Mutations in a minibinder against All7681

The target was the All7681 protein from the Terrabacteria group, possibly a single domain of it: MMPFNPPPEPRNFDEKVRQPGNAWLEKNPDPKKGTRDYWSPFKSSLADGFNNLCGYSVMYEPVGTVDHYRSRENYRNLAYEWSNLRFASAWINSSKGTLDDQVLDPFDLGED

The starting binder had 63 residues: SRKEIVYILIALIGPEMKKRGYKPEDVLKIANKIKRAYKSGNDKIYKKVIKEAIKLYKDLLKQ

Here is the predicted structure of the unmutated complex.
Amino acid sequence: MMPFNPPPEPRNFDEKVRQPGNAWLEKNPDPKKGTRDYWSPFKSSLADGFNNLCGYSVMYEPVGTVDHYRSRENYRNLAYEWSNLRFASAWINSSKGTLDDQVLDPFDLGED
Amino acid sequence: SRKEIVYILIALIGPEMKKRGYKPEDVLKIANKIKRAYKSGNDKIYKKVIKEAIKLYKDLLKQ
């Protein structure tokens, strides 16, 4: 089983997610407004990059979810960054939301 | 490689824990412990934790 490597950012991610997402945040600076979902259409690309394995538990996830490694609530400036997205099991993600500082980044083992 | 061993053990242990009613946080804690042992760069710590992880896996299979 190979370690996780950061997948390349999709070529249309900037146009479809980063630019409109950050523009939305600029128009909605109050954190209580939350974030608008521009990232969901990229779940399959993210899943492919993780070989359909949850980045945290390494369990196979045919469906899975898009997870913000640094939470959208605490890190709004990272909400629309590809480098902040992970593919994760919904089961694992249900517990991670409150454990930001206790969960190691899937990418954080470095290269051999 | 040691990195491959880390991910293999996590991939083996996680499903067995889930199957036996462990919580997702329990899986994350074991995964973090194994990852931190590798990241420590300390050969003695690594070998100890990997041995413990293998024992955990074998114990889970007996349940």
């Amino acid at each position: 089983m190979m370690p996780f490597n950061p997948p390349p950012e999709p070529r249309n991610f900037d146009e479809k997610v980063r630019q409109p997402g950050n523009a939305w945040l600029e128009k909605n600076p109050d954190p209580k407004k939350g974030t608008r979902d521009y990232w969901s259409p990229f779940k399959s690309s993210l899943a492919d990059g993780f070989n359909n394995l949850c980045g945290y538990s390494v369990m196979y996830e045919p469906v899975g979810t898009v997870d913000h490694y640094r939470s959208r609530e605490n890190y709004r400036n990272l909400a629309y960054e590809w480098s902040n997205l992970r593919f994760a099991s919904a089961w694992i993600n249900s517990s991670k939301g409150t454990l930001d500082d206790q969960v190691l980044d899937p990418f954080d083992l470095g290269e051999d | 490689s040691r990195k491959e061993i880390v991910y293999i053990l996590i991939a083996l242990i996680g499903p067995e824990m889930k199957k036996r009613g462990y919580k997702p946080e329990d899986v994350l804690k074991i995964a973090n412990k194994i990852k931190r042992a590798y990241k420590s760069g300390n050969d003695k710590i690594y070998k100890k934790v990997i041995k413990e992880a293998i024992k955990l896996y074998k114990d889970l299979l007996k349940q």

Binder helix 1 lay across target P3, F4 and S57 to M59. Helix 2 ran from target W91 and I92, past L99, to the loop spanning Q102 to D112. All structures and changes in binding described here were computed, not measured.

The A11V/K18M/K39T form of the binder was predicted to grip the target far less tightly than the start. Binder A11 had touched target V58, K18 had lain against target M59 and W91, and K39 had formed a salt bridge with target D108. Losing that charge pair may have hurt, but the mutant could not be placed reliably, so its contacts are unknown.

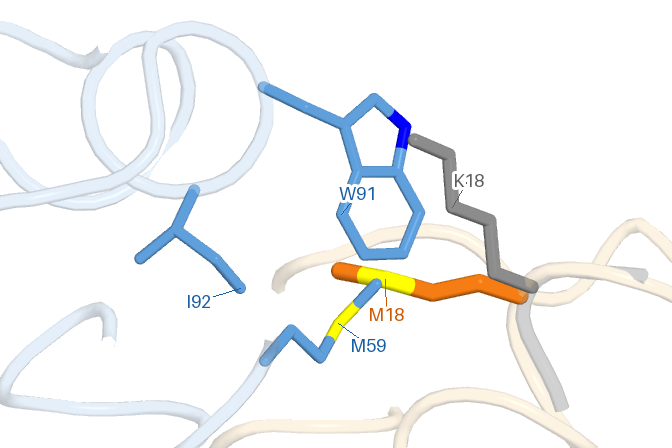
K18M laid onto the earlier pose near target M59, W91 and I92, with the old side chain gray, the new one orange and target residues blue. Here and below, any dashes link polar atoms that lie close in one sampled model; some don't hold up in repeat predictions, and the text doesn't count them.

For P24L/A31G/Y38M, predicted binding was about steady. Binder L24 kept proline's contact with target W91 but lost I92 and S95, while G31 gave up only a marginal contact. Binder M38 retained target L109 and added D112. The changes may have offset one another, and the start remained the current lead.

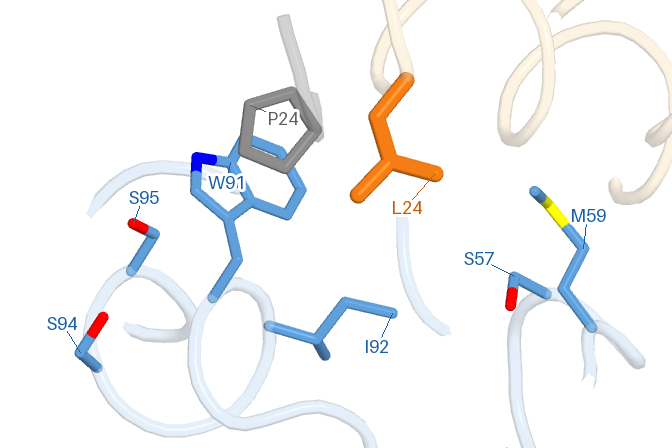
P24L near target M59, W91, I92 and S95.

Y7H/G14S/E25M had a strongly favorable predicted effect and became the current lead. Binder H7 stayed against target P3 and F4, though it lost tyrosine's other contacts. Binder S14 added a hydrogen bond to the target S57 backbone, where glycine had no side chain to offer. Binder M25 settled against target L99, a more natural partner for methionine than for glutamate. Any of the three could have driven the gain.

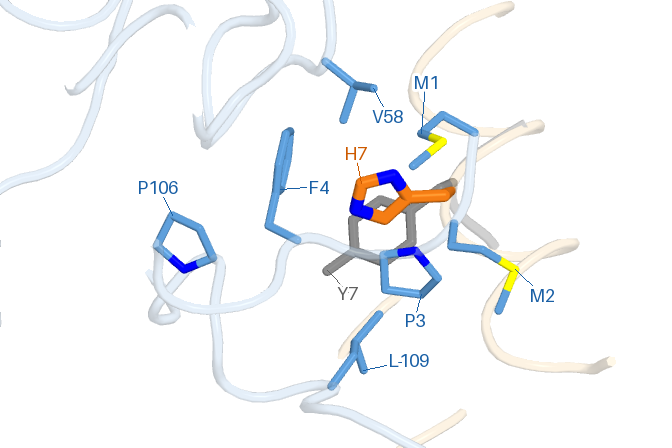
Y7H among target M1 to F4, V58, P106 and L109.

The K18L/Y22D/N32I mutant was expected to hold the target far more weakly than the current lead. Binder L18 kept target M59 but lost W91, and D22 lost tyrosine's faint contact with that tryptophan. Binder I32 touched target V103 but could not reproduce asparagine's hydrogen bonds to the target Q102 and L104 backbone, a plausible part of the loss.

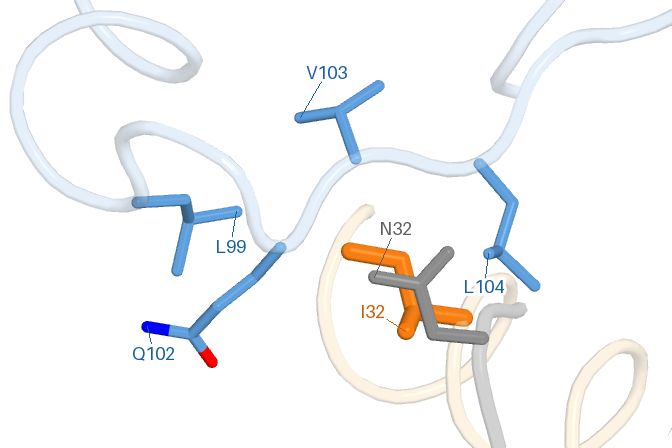
N32I beside target L99, Q102, V103 and L104.

For I10V/R20K/R36Y, modelled binding hardly moved, and the current lead stood. Binder V10 still covered target S57 and V58, and position 20 stayed clear of the target. Binder Y36 lost arginine's hydrogen bond to the target Q102 backbone and only grazed L104, while H7 and K35 gained hydrogen bonds to the target backbone, perhaps compensating.

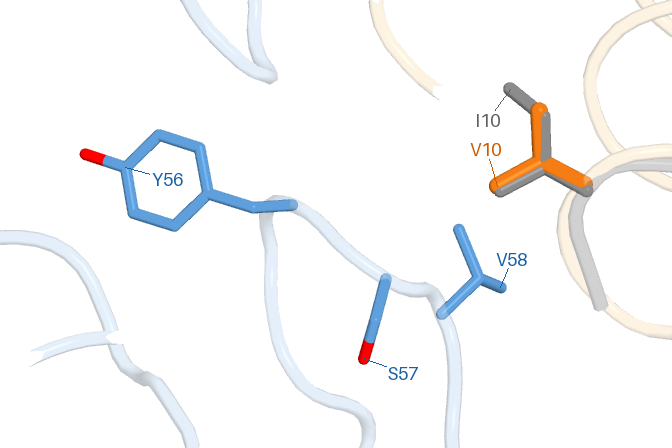
I10V beside target Y56, S57 and V58.

K35S/R36Y/Y38K was favorable for predicted binding and became the current lead. Binder S35 largely withdrew from target L104, while Y36 rested against it. Tyrosine at binder position 38 had simply touched target L109; lysine also made hydrogen bonds to the target backbone from L109 to E111 and a salt bridge with D112. A positive charge suits this acidic stretch and is the likeliest explanation, though it was not tested alone.

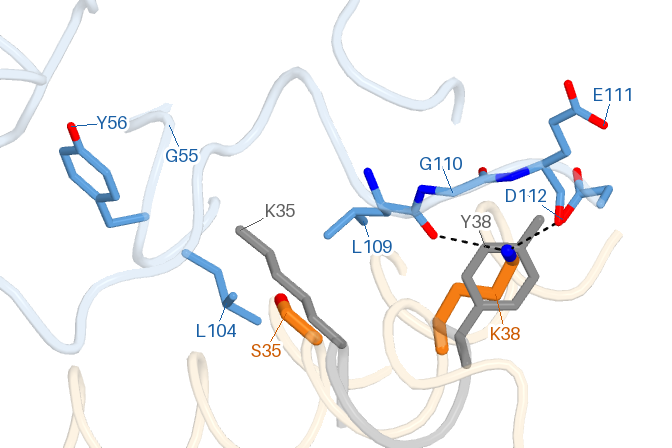
Y38K and K35S near target Y56, L104 and L109 to D112.

The R2K/M25E/N32K form was predicted to grip far less tightly, and it had no dependable bound structure. Binder R2 had been peripheral, but M25 had covered target S95, T98 and L99, and N32 had hydrogen bonded to target Q102 and L104. Putting charges at those two positions probably disrupted both the nonpolar contact and the backbone pairing.

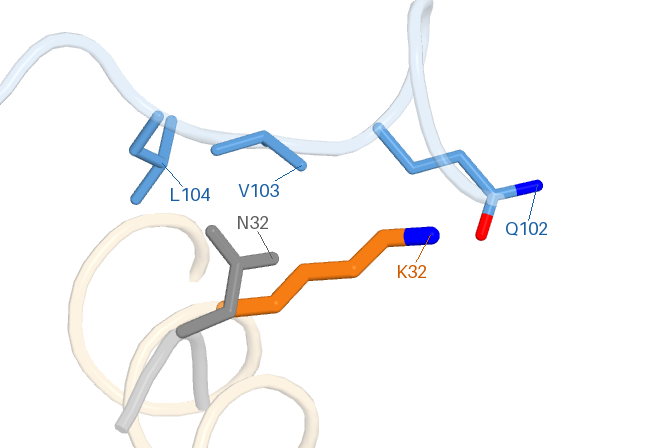
N32K laid onto the earlier pose beside target Q102, V103 and L104.

For H7G/L28A/K39R, computed binding was much lower. Binder G7 lost histidine's contacts with target M1, P3 and F4, and A28 only brushed the site where leucine had met target Y56, I92, K96 and L99. Binder R39 kept the salt bridge with target D108, so the two truncations are the more likely cause.

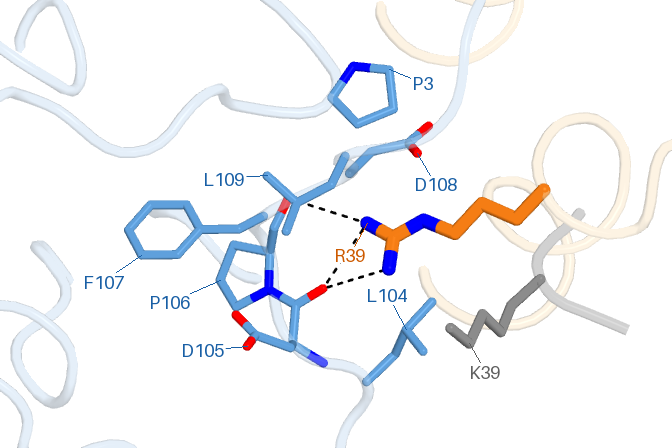
K39R near target L104, D105, D108 and L109.

P15M alone was essentially neutral for predicted binding and was not kept. Methionine lay against target M59 just as proline had, and its greater length found no new partner.

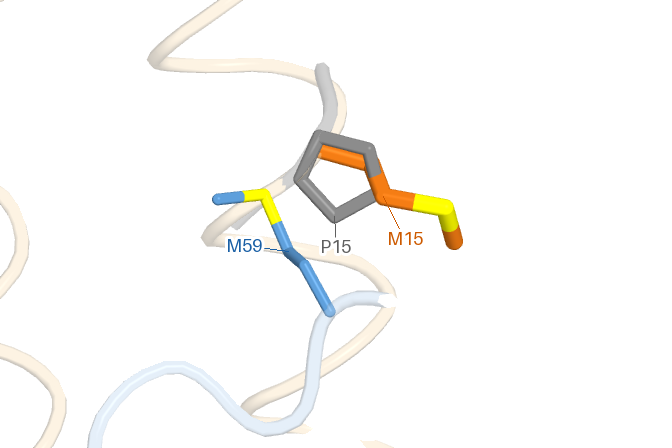
P15M beside target M59.

The H7Y/K18I/P24V mutant was modelled as holding the target far less tightly. Binder Y7 regained target L109 and a hydrogen bond to the P106 backbone, I18 retained target M59 and W91, and V24 added target S95. Elsewhere, binder V27 lost target W91 and I92, and A11 lost target M1. The mutated residues' own contacts do not explain the drop.

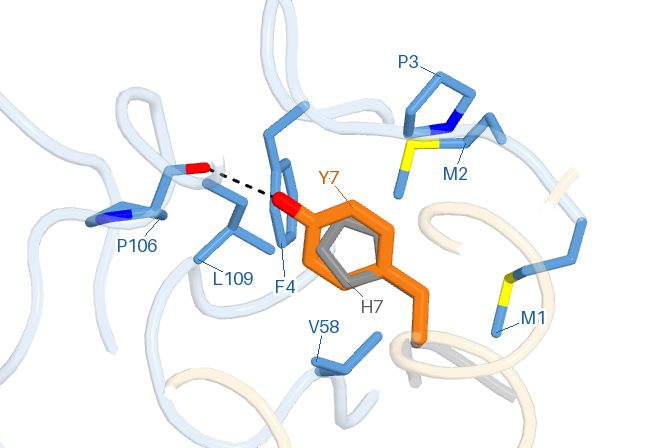
H7Y among target M1 to F4, V58, P106 and L109.

For H7L/N32Q/K38Y, expected binding fell sharply. Binder L7 touched target P3 and V58 but lost M1 and F4. Binder Q32 met target L104 without asparagine's hydrogen bonds, suggesting that length matters as well as the amide. Binder Y38 made no lasting contact, giving up lysine's whole network with target L109 to D112.

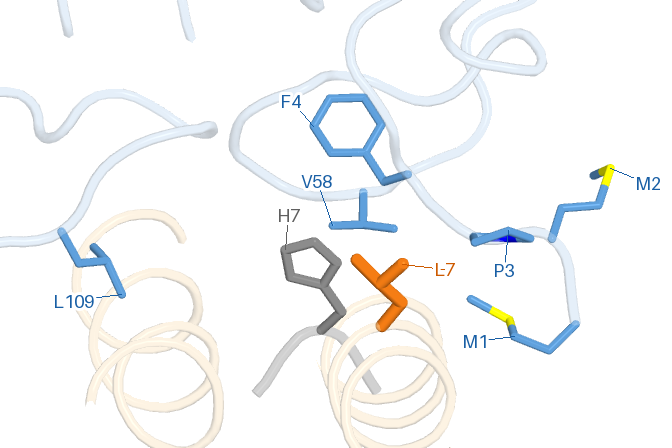
H7L among target M1 to F4, V58 and L109.

I10S alone had a strongly unfavorable predicted effect, and the complex could not be modelled with confidence. Binder I10 had covered target S57 and V58. Since valine was tolerated in an earlier mutant, the position appears to need a nonpolar side chain, which small, polar serine does not supply.

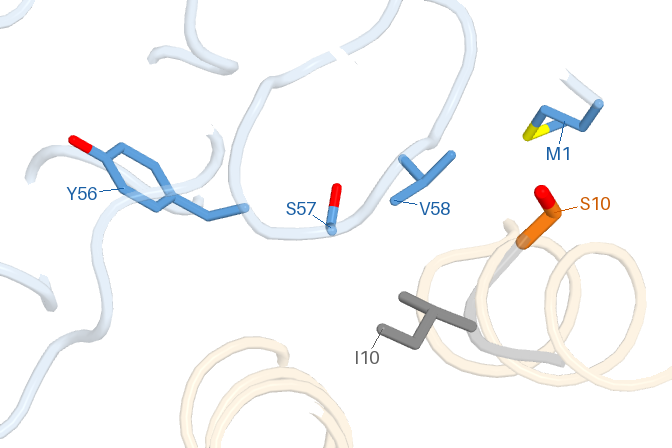
I10S laid onto the earlier pose near target M1, Y56, S57 and V58.

The A11Y form was predicted to grip more tightly and became the current lead. Tyrosine kept alanine's contacts with target M1 and V58 and reached target L53 as well, although binder L28 lost target Y56. The gain belongs to this one mutation, probably because the ring covers nonpolar surface beyond alanine's reach.

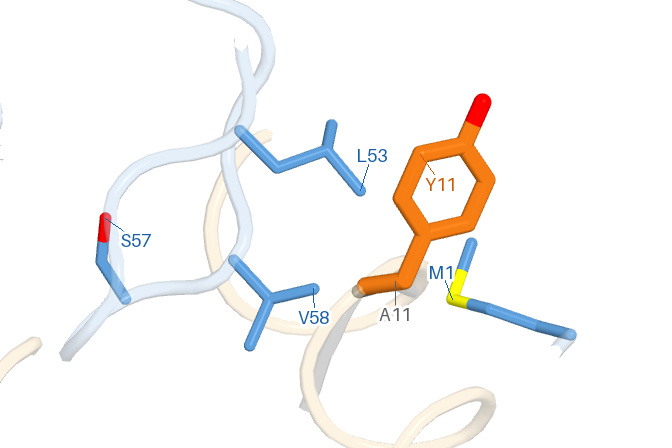
A11Y among target M1, L53, S57 and V58.

For L28P/K29H/Y36F, predicted binding was far lower, with no trustworthy placement on the target. Binder L28 had sat among target I92, S95, K96 and L99, while K29 had touched target L99 and Y36 target L104. Proline is the main suspect, since it removes leucine's bulk and tends to break a helix.

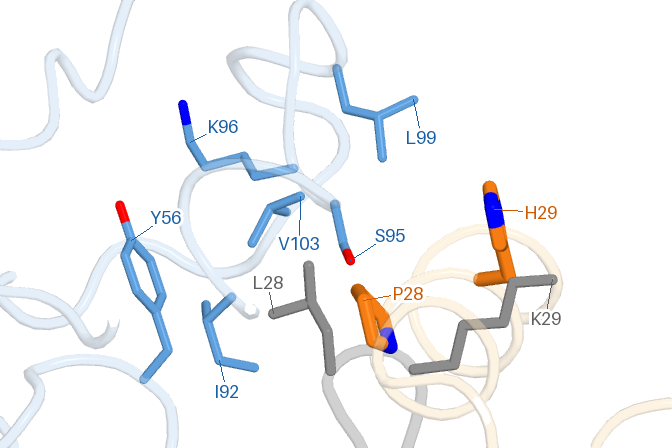
L28P and K29H near target Y56, I92, S95, K96, L99 and V103.

Y11I/M25L/K29L was strongly unfavorable for modelled binding. Binder I11 kept target M1 and V58 but fell short of L53. Binder L25 kept target S95 and L99 but lost T98 and the hydrogen bond from its backbone to S95, while L29 touched target L99 as lysine had. Nonpolar character alone seems insufficient at 11 and 25, where reach may also matter.

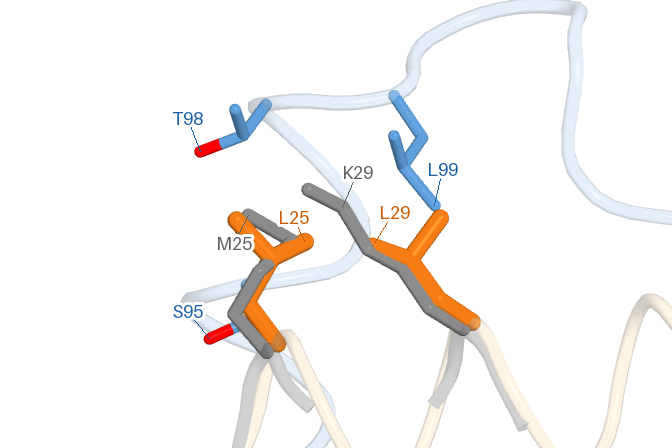
M25L and K29L beside target S95, T98 and L99.

The V6A/H7Y/K38Y mutant was expected to grip far less tightly. Binder position 6 was off the interface before and after. Binder Y7 lost histidine's contact with target M1 and its hydrogen bond to the M2 backbone. Binder Y38 again failed to engage target L109 to D112, consistent with a preference for lysine there.

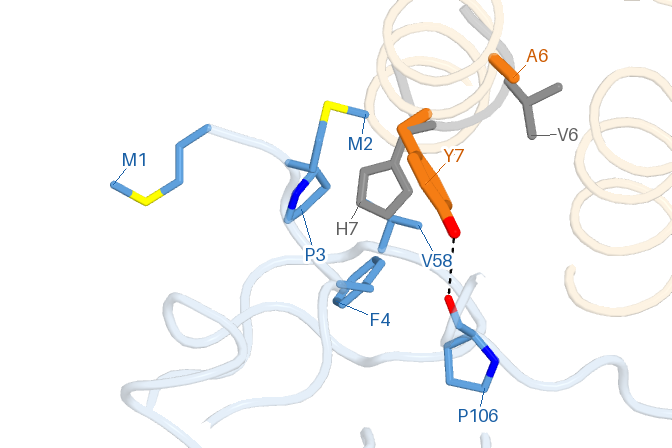
H7Y and V6A near target M1 to F4, V58 and P106.

The best design carried Y7H/A11Y/G14S/E25M/K35S/R36Y/Y38K. It was predicted to bind far better than the start, with a confidently modelled interface: SRKEIVHILIYLISPEMKKRGYKPMDVLKIANKISYAKKSGNDKIYKKVIKEAIKLYKDLLKQ

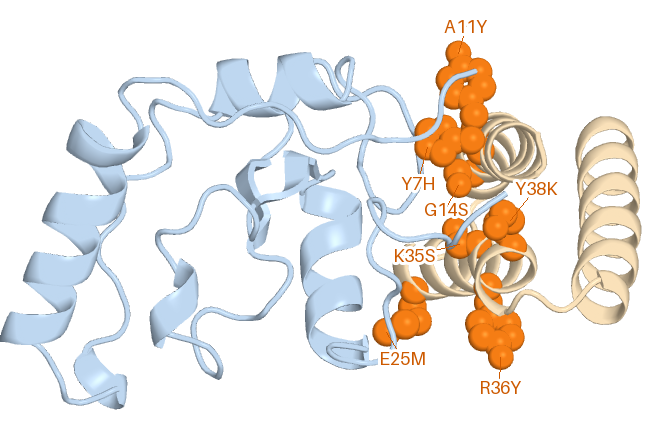
The final complex, with the target pale blue, the binder pale orange and side chains that differ from the start as orange spheres.

On binder helix 1, the predictions favor isoleucine or valine at 10 over target S57 and V58, and tyrosine at 11 reaching target L53. These two positions have support from single mutations. They also favor histidine at 7 against the target's N-terminus, serine at 14 bonding to the target S57 backbone, and lysine at 18 across target M59 and W91.

On helix 2, they favor methionine at 25 and leucine at 28 around target L99, and asparagine at 32 for the target Q102 and L104 backbone. Lysines at 38 and 39 suit the acidic target stretch from D108 to D112. Positions 15, 20 and 36 appear more forgiving.

The predictions argue against serine at binder position 10, shrinking or kinking 28, replacing the asparagine at 32, and trading the lysines at 18 or 38 for hydrophobic residues. Apart from position 10, these cautions rest on mutants with several changes and are less certain.